Engineer: The target is a DUF3343 domain-containing protein from Eubacteriales: MAEETHTRRNFLRRDRENRCFMTFPNTTEAIKMEACCHAAGLPGRLVPVPGEITAGCGLAWMAERSWREEMEKLAENSRVIYEAVYEN

The starting minibinder is: EILFGGYSPERVIKIILKIFIERGADYSRVIENFVKELKESGDKELIREFIRTLRDAVKNIKPENERGKLLKKVAKYFKKKLEKILKELEELS

Predicted structure:
Amino acid sequence: MAEETHTRRNFLRRDRENRCFMTFPNTTEAIKMEACCHAAGLPGRLVPVPGEITAGCGLAWMAERSWREEMEKLAENSRVIYEAVYEN
Amino acid sequence: EILFGGYSPERVIKIILKIFIERGADYSRVIENFVKELKESGDKELIREFIRTLRDAVKNIKPENERGKLLKKVAKYFKKKLEKILKELEELS
């Protein structure tokens, strides 16, 4: 019955904070990653890199942060060359 | 069948064009990087396939709303850049 004072501040969080972005040296690798993820049923989509990320070909694979390890494993197993993974 | 990154040229074009509808982003950077990659590959047959795909897309995209107008503009831009590099590659051979 006494938990009313602390819950209100948590509602101000942005829903986008739970994302990661894998970047690629060129468009070929970005498209390969999209194809591999689609075939494997891994959630996510290809997006333009966020403005604060300047590396790569301009495309990133975006997914929820919880999928980061699976993304990396899939890329490595499928021989997709990626540059880095960023979290926000 | 000719593939790029595991997808048909038609699928690749759909992915790239869709990104710019949703984001309103600077499509020239992404398209110019892709065109540069294709030129460096020297794969004229692949480039011709992308040109054919984009020609069909330009023909079939209905510019009835702002989304359609943007798609058609981007597709025309993309096609024109590919036609330029194909001509350059053909002149070297």
């Amino acid at each position: 019955m006494a938990e009313e004072t602390h819950t209100r501040r948590n509602f101000l969080r942005r829903d986008r904070e739970n994302r990661c972005f894998m970047t690629f040296p060129n468009t070929t690798e970005a498209i390969k990653m999209e194809a591999c993820c689609h075939a494997a049923g891994l959630p996510g989509r290809l997006v333009p890199v966020p403005g604060e990320i300047t590396a790569g070909c301009g495309l990133a694979w975006m997914a929820e942060r919880s999928w980061r390890e699976e993304m990396e494993k899939l890329a490595e197993n499928s021989r997709v060359i990626y540059e880095a993974v960023y979290e926000n | 069948e000719i593939l790029f990154g595991g997808y048909s040229p038609e699928r690749v074009i759909k992915i790239i064009l869709k990104i710019f509808i949703e984001r309103g982003a600077d499509y020239s950077r992404v398209i110019e990087n892709f065109v540069k990659e294709l030129k460096e590959s020297g794969d004229k047959e692949l480039i011709r396939e992308f040109i054919r795909t984009l020609r069909d897309a330009v023909k079939n995209i209905k510019p009835e709303n702002e989304r359609g107008k943007l798609l058609k503009k981007v597709a025309k831009y993309f096609k024109k850049k590919l036609e330029k590099i194909l001509k350059e590659l053909e002149e070297l051979s």

Analyst: All structures and outcomes here are computed predictions, untested by experiment.

Engineer: Is predicted binding worse or better with V30I/E37Q in the binder?

Analyst: Worse, so the starting design remains our reference. Binder E37 hydrogen-bonds to the backbone and side chains of target T27 and T28. Q37 keeps most of these bonds, trading the T27 side chain for target N26, while binder I30 still rests against target G58 and L59. Losing the charge may weaken the bonds, but either substitution could be responsible.

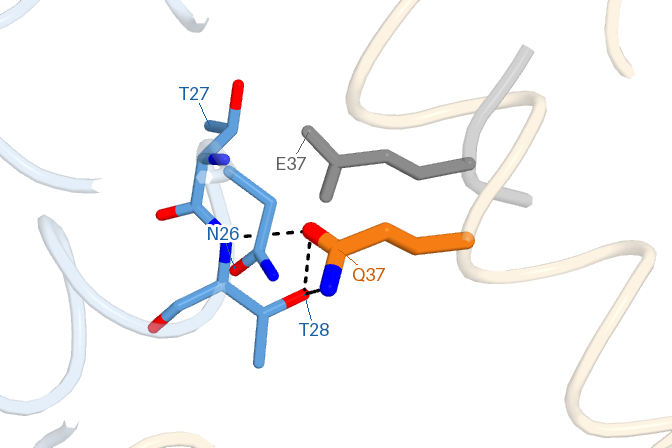
E37Q beside target N26, T27 and T28, with the old side chain gray, the new one orange and target residues blue. Throughout, dashed lines are the polar contacts of just the one model drawn; the text follows the consensus of the predictions, so the two can differ.

Engineer: How would G6A/E37N change engagement with the target?

Analyst: It is predicted to weaken it greatly, leaving no reliable bound structure. Binder G6 only grazes target A35, whereas E37 anchors several hydrogen bonds. Asparagine may be too short to replace them, though the alanine could also contribute.

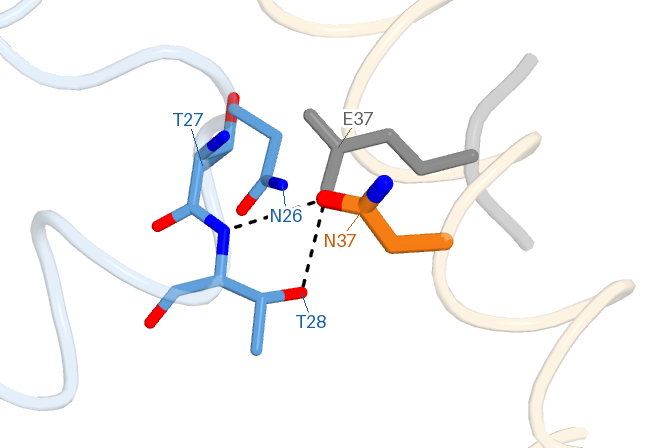
E37N beside target N26, T27 and T28.

Engineer: Is G5L/R11N likely to make the binder stickier?

Analyst: No, it is expected to be less sticky. Binder R11 forms a salt bridge with target E34, while N11 finds no lasting partner. Binder L5 merely brushes target A35, so it probably offers little compensation.

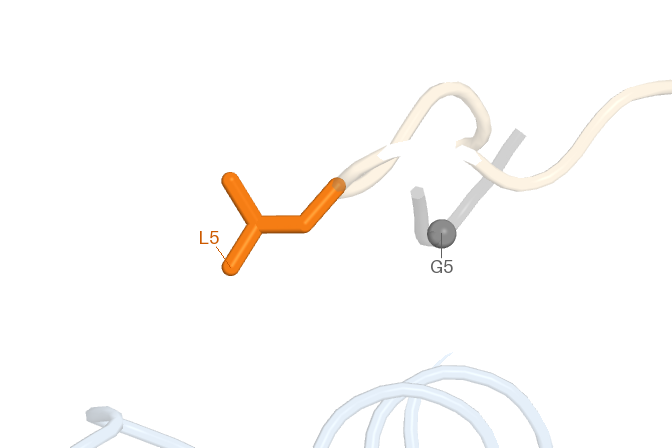
G5L, with the old binder superimposed on the new pose.

Engineer: Will G5I/E37N let the binder engage more strongly?

Analyst: No, far less strongly in the prediction, with no dependable placement on the target. Binder G5 makes only glancing contacts in the reference. E37N has now fared badly with different partners, which suggests that glutamate's bonds to target T27 and T28 matter.

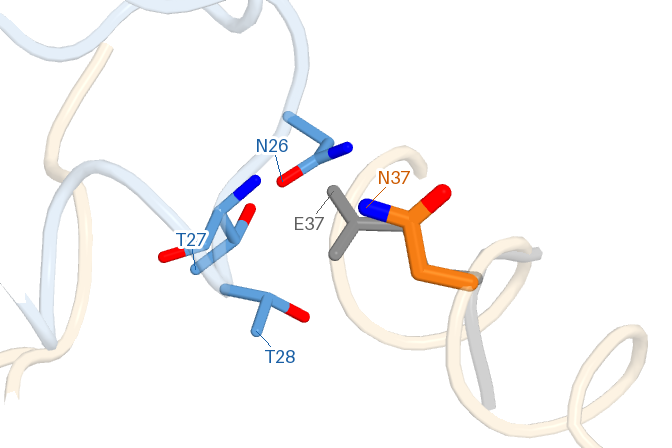
E37N overlaid on the reference pose, near target N26, T27 and T28.

Engineer: If G5A/V12K were the only difference from the reference, would binding remain the same?

Analyst: No, predicted binding would fall sharply, and the bound arrangement becomes uncertain. Binder V12 sits in the first helix against target I31. A charged lysine would plausibly suit that hydrophobic spot poorly, although its effect cannot be separated from G5A.

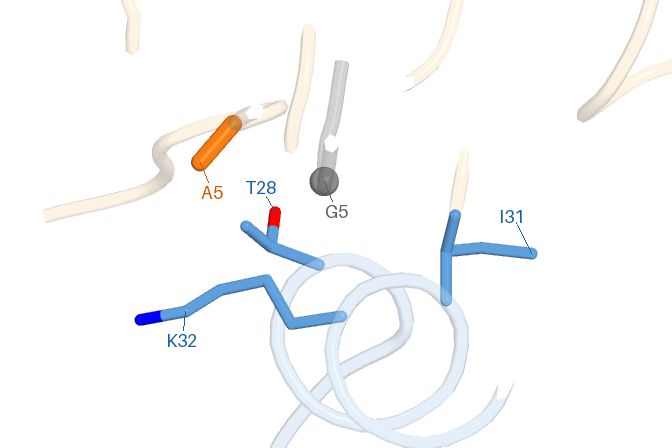
G5A overlaid on the reference pose, near target T28, I31 and K32.

Engineer: Is binding worse or better with Y7L/I13V?

Analyst: Neither; it is predicted to be about unchanged, and the reference stays. In the binder's loop, L7 retains tyrosine's contact with target A35 but gives up its packing and backbone hydrogen bond with target E34, so those appear dispensable. Binder position 13 has no steady target contact either way.

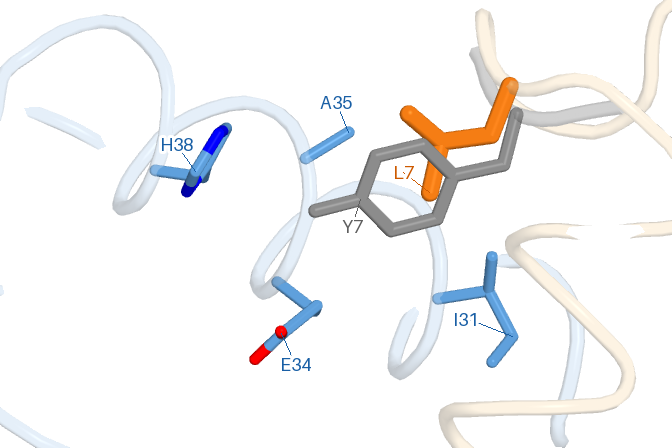
Y7L beside target I31, E34, A35 and H38.

Engineer: How would F4V/R23I change engagement?

Analyst: It leaves modelled engagement about the same, so neither is kept. Binder V4 still meets target T28 and I31 but lacks phenylalanine's reach to T27. Binder I23 removes a positive charge near target R45 and touches V47 as well as P48. Gains and losses may cancel, or both may be small.

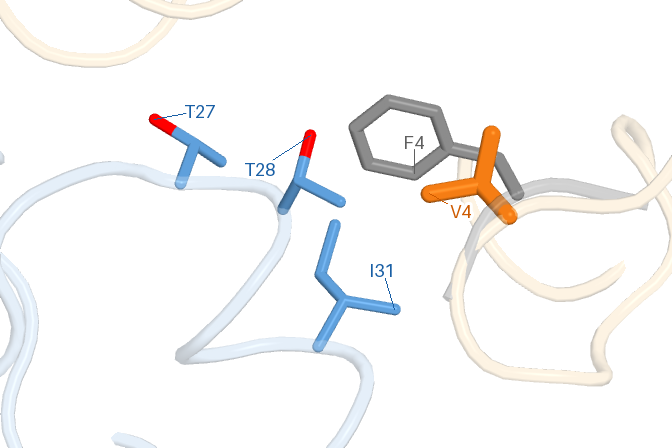
F4V beside target T27, T28 and I31.

Engineer: Is F34K/E37K likely to make the binder stickier?

Analyst: No, it is predicted to be far less sticky, with no convincing complex. Binder F34 and E37, in the second helix, both lie against target T27. Lysines remove an aromatic surface and a hydrogen-bond acceptor together, probably undoing that anchor.

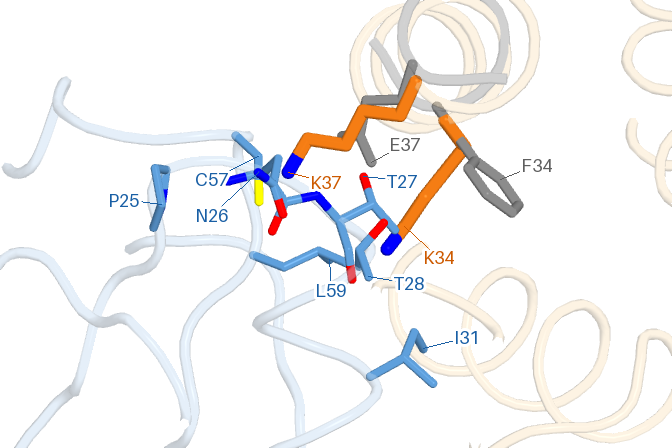
F34K/E37K overlaid on the reference pose, near target residues including N26, T27, T28 and I31.

Engineer: Will Y7H/E37R let the binder engage more strongly?

Analyst: No, computed engagement is much weaker, and no trustworthy pose emerges. Binder position 7 has already tolerated leucine, so suspicion falls on arginine, which cannot accept hydrogen bonds from target T27 and T28 as glutamate does.

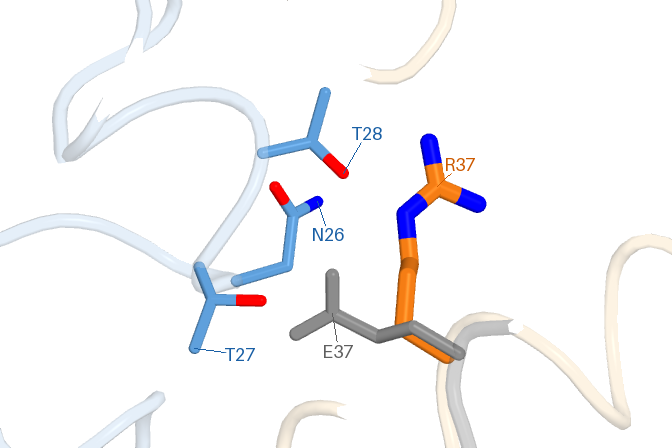
E37R beside target N26, T27 and T28.

Engineer: If F4L/R11Y were the only difference, would binding remain the same?

Analyst: No, predicted binding would increase, and this design becomes the reference. Binder position 11 exchanges its salt bridge to target E34 for packing against I31, which binder I15 now also reaches. Binder L4 only skims target T28, where phenylalanine covered T27, T28 and I31. Better burial of I31 by the first helix is a plausible cause, though neither substitution is isolated.

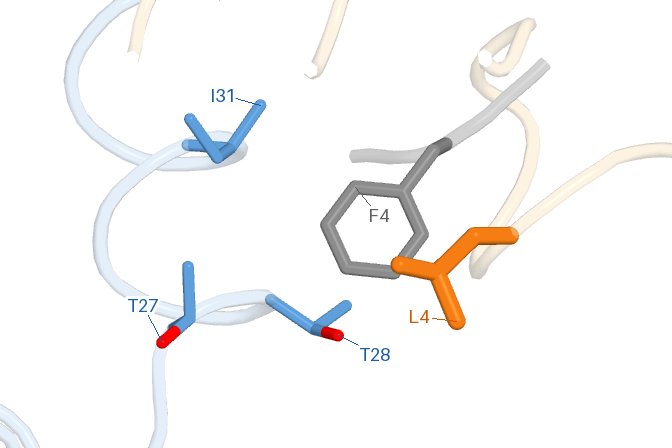
F4L beside target T27, T28 and I31.

Engineer: Is binding worse or better with Y7L/I15T on this new reference?

Analyst: Neither; the prediction is about level, so the reference holds. Binder L7 contacts target I31 and K32, where tyrosine met K32 and A35. Binder T15 keeps target I31 but lets go of E34, which gains a hydrogen bond from binder Y11. These exchanges seem to balance.

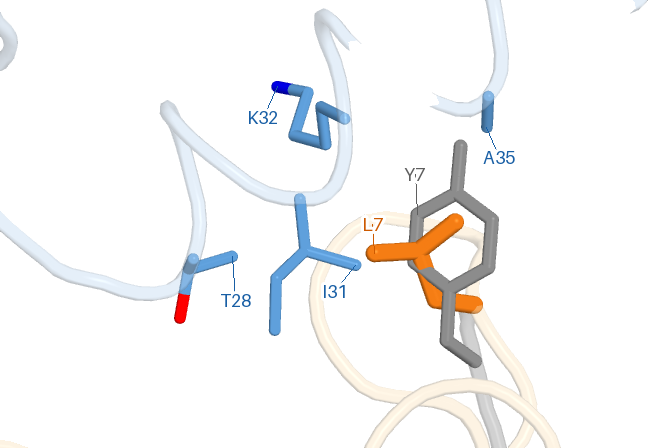
Y7L beside target T28, I31, K32 and A35.

Engineer: How would Y7I/I19V change engagement?

Analyst: It is expected to weaken it. Binder I7 preserves the contacts with target K32 and A35. Binder I19 spans target L46, V47, P48 and L59, but the smaller V19 reaches only L46 and P48, and binder I15 loses target I31. Thinner hydrophobic packing in this design may explain the decline.

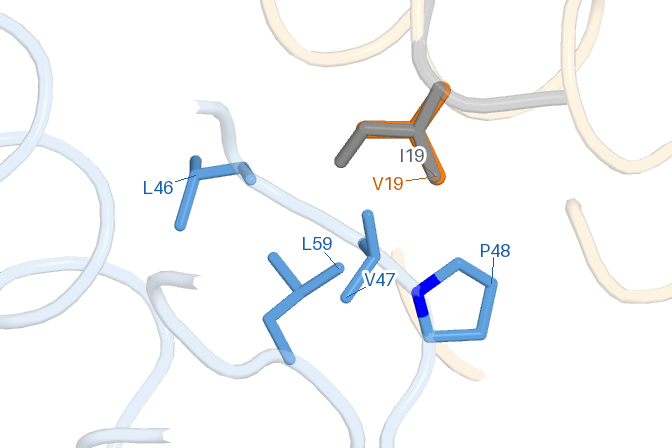
I19V beside target L46, V47, P48 and L59.

Engineer: Is I15V/E37D likely to make the binder stickier?

Analyst: No, far less sticky by prediction, without a credible bound pose. Aspartate keeps the charge of binder E37 but is one carbon shorter, suggesting that reach to target T27 matters too. Trimming binder I15, which lies against target I31 and E34, may add to the loss.

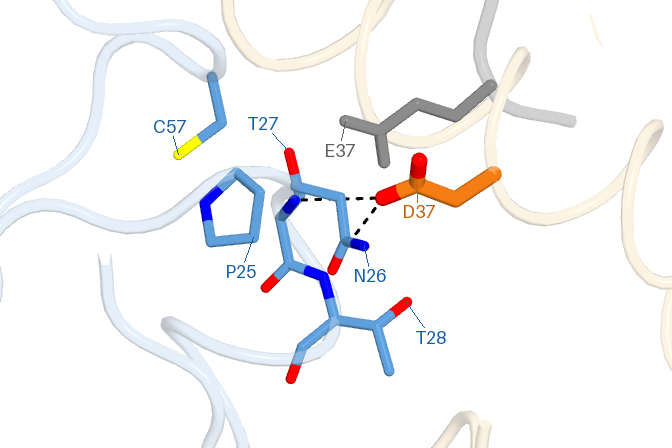
E37D beside target P25, N26, T27, T28 and C57.

Engineer: Will Y7L/I15S let the binder engage more strongly?

Analyst: Yes, more strongly as modelled, and both substitutions join the reference. Binder L7 again meets target I31 and K32. Binder S15 stays against target I31 and replaces isoleucine's packing against E34 with a hydrogen bond. This design differs from Y7L/I15T only at position 15, so serine is favored over threonine here, perhaps because of that bond.

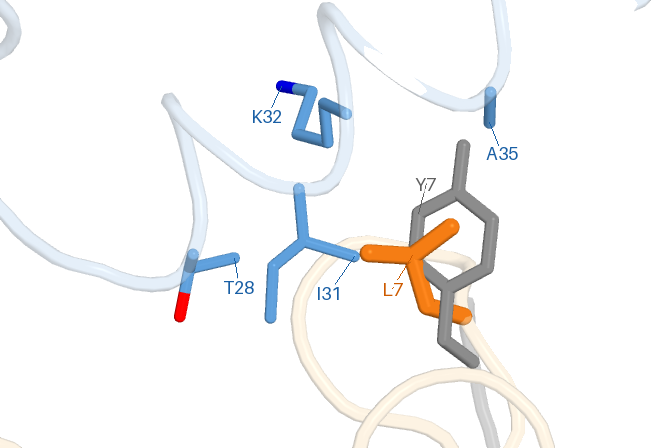
Y7L beside target T28, I31, K32 and A35.

Engineer: If I19V/V30I were the only difference from that reference, would binding remain the same?

Analyst: No, it is predicted to increase, and both are carried forward. Binder V19 holds isoleucine's contacts with target L46, P48 and L59 and adds V47. Binder I30 reaches target P48 as well as L59. Each substitution appeared earlier in a design that fared worse, so context seems important: one side chain may grow into space the other frees.

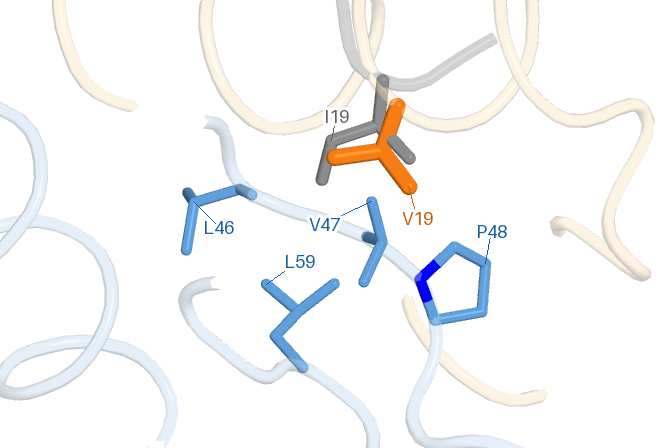
I19V beside target L46, V47, P48 and L59.

Engineer: Is binding worse or better with Y11M/I30V?

Analyst: Worse, according to the prediction. Binder Y11 now lies against target I31 and A35 and hydrogen-bonds to E34 and H38, whereas M11 holds no stable contact. Binder L4, L7 and I16 also lose packing. Since binder V30 still touches target P48 and L59, losing tyrosine's ring and hydroxyl is the likelier cause, though it is not isolated.

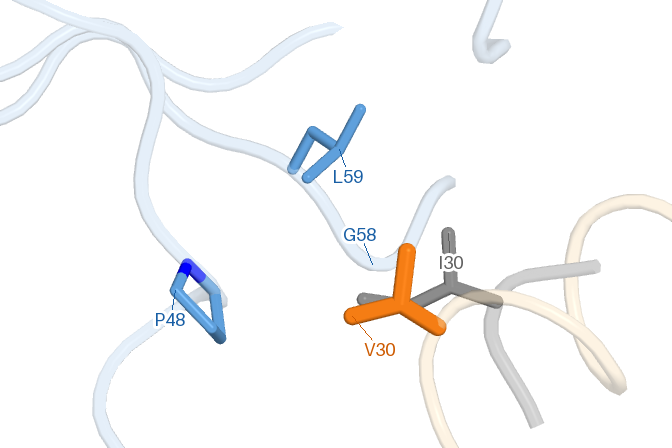
I30V beside target P48, G58 and L59.

Engineer: How would L4Q/I30T change engagement?

Analyst: It greatly weakens predicted engagement. Binder Q4 loses leucine's contact with target T28 and only grazes E29 and K32. Binder T30 keeps target L59 but loses P48. Both substitutions make a hydrophobic side chain polar, which probably costs favorable burial.

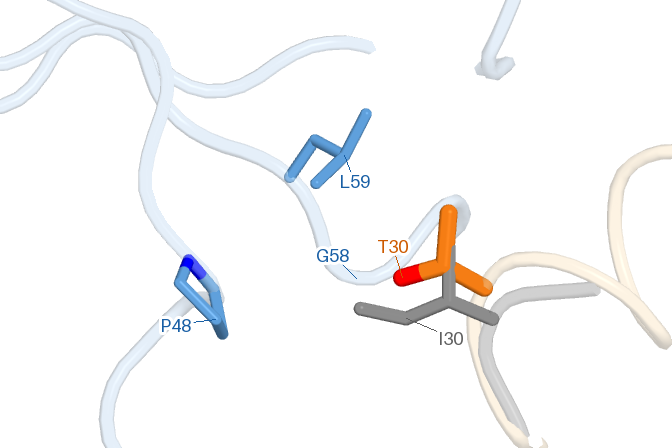
I30T beside target P48, G58 and L59.

Engineer: Is V12I/I30F likely to make the binder stickier?

Analyst: No, it is expected to be much less sticky. Binder I12 still meets target I31, and binder F30 adds target G58 to P48 and L59, so the contacts do not explain the drop. Crowding by the larger side chains is one possibility.

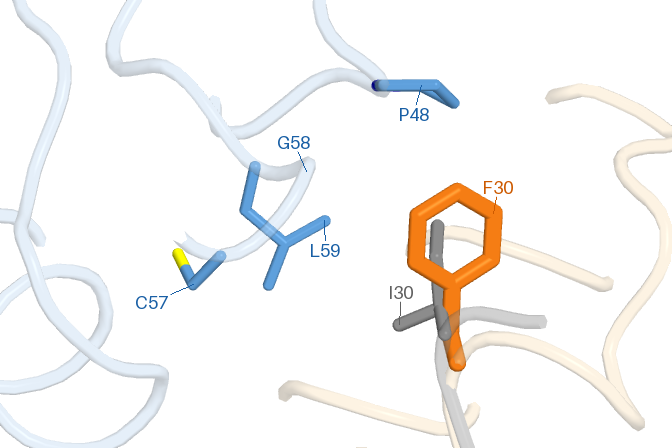
I30F beside target P48, C57, G58 and L59.

Engineer: Which design is best overall?

Analyst: The one carrying F4L/Y7L/R11Y/I15S/I19V/V30I. It is predicted to bind far better than the start, with a confidently modelled interface: EILLGGLSPEYVIKSILKVFIERGADYSRIIENFVKELKESGDKELIREFIRTLRDAVKNIKPENERGKLLKKVAKYFKKKLEKILKELEELS

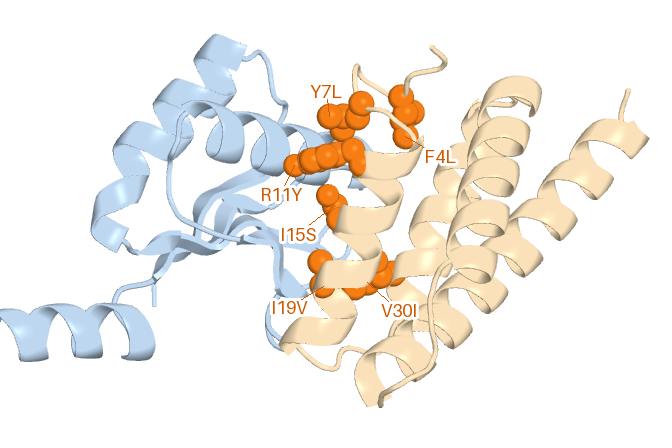
The final complex, with the target pale blue, the binder pale orange and side chains that differ from the start as orange spheres.

Engineer: What does this target want from a binder?

Analyst: The predictions favor glutamate at binder position 37, hydrogen-bonded to target T27, with binder F34 alongside. Every design replacing E37 fares worse, glutamine least severely, although each also carries another substitution.

Along the target's helix, they favor surrounding I31 with binder L7, Y11, V12 and I16, while binder L4 touches target T28. Polar groups complete this patch: binder Y11 bonds to target E34 and H38, and binder S15 and K18 give target E34 a hydrogen bond and a salt bridge.

Over target L46, V47, P48 and L59, they favor medium-sized branched hydrophobic side chains, with binder V19 and I30 taken as a pair.

With the caution that substitutions come in pairs, the predictions argue against shortening binder position 37 or reversing its charge, putting lysine at 12, leaving 11 without a partner, or making 30 polar or aromatic.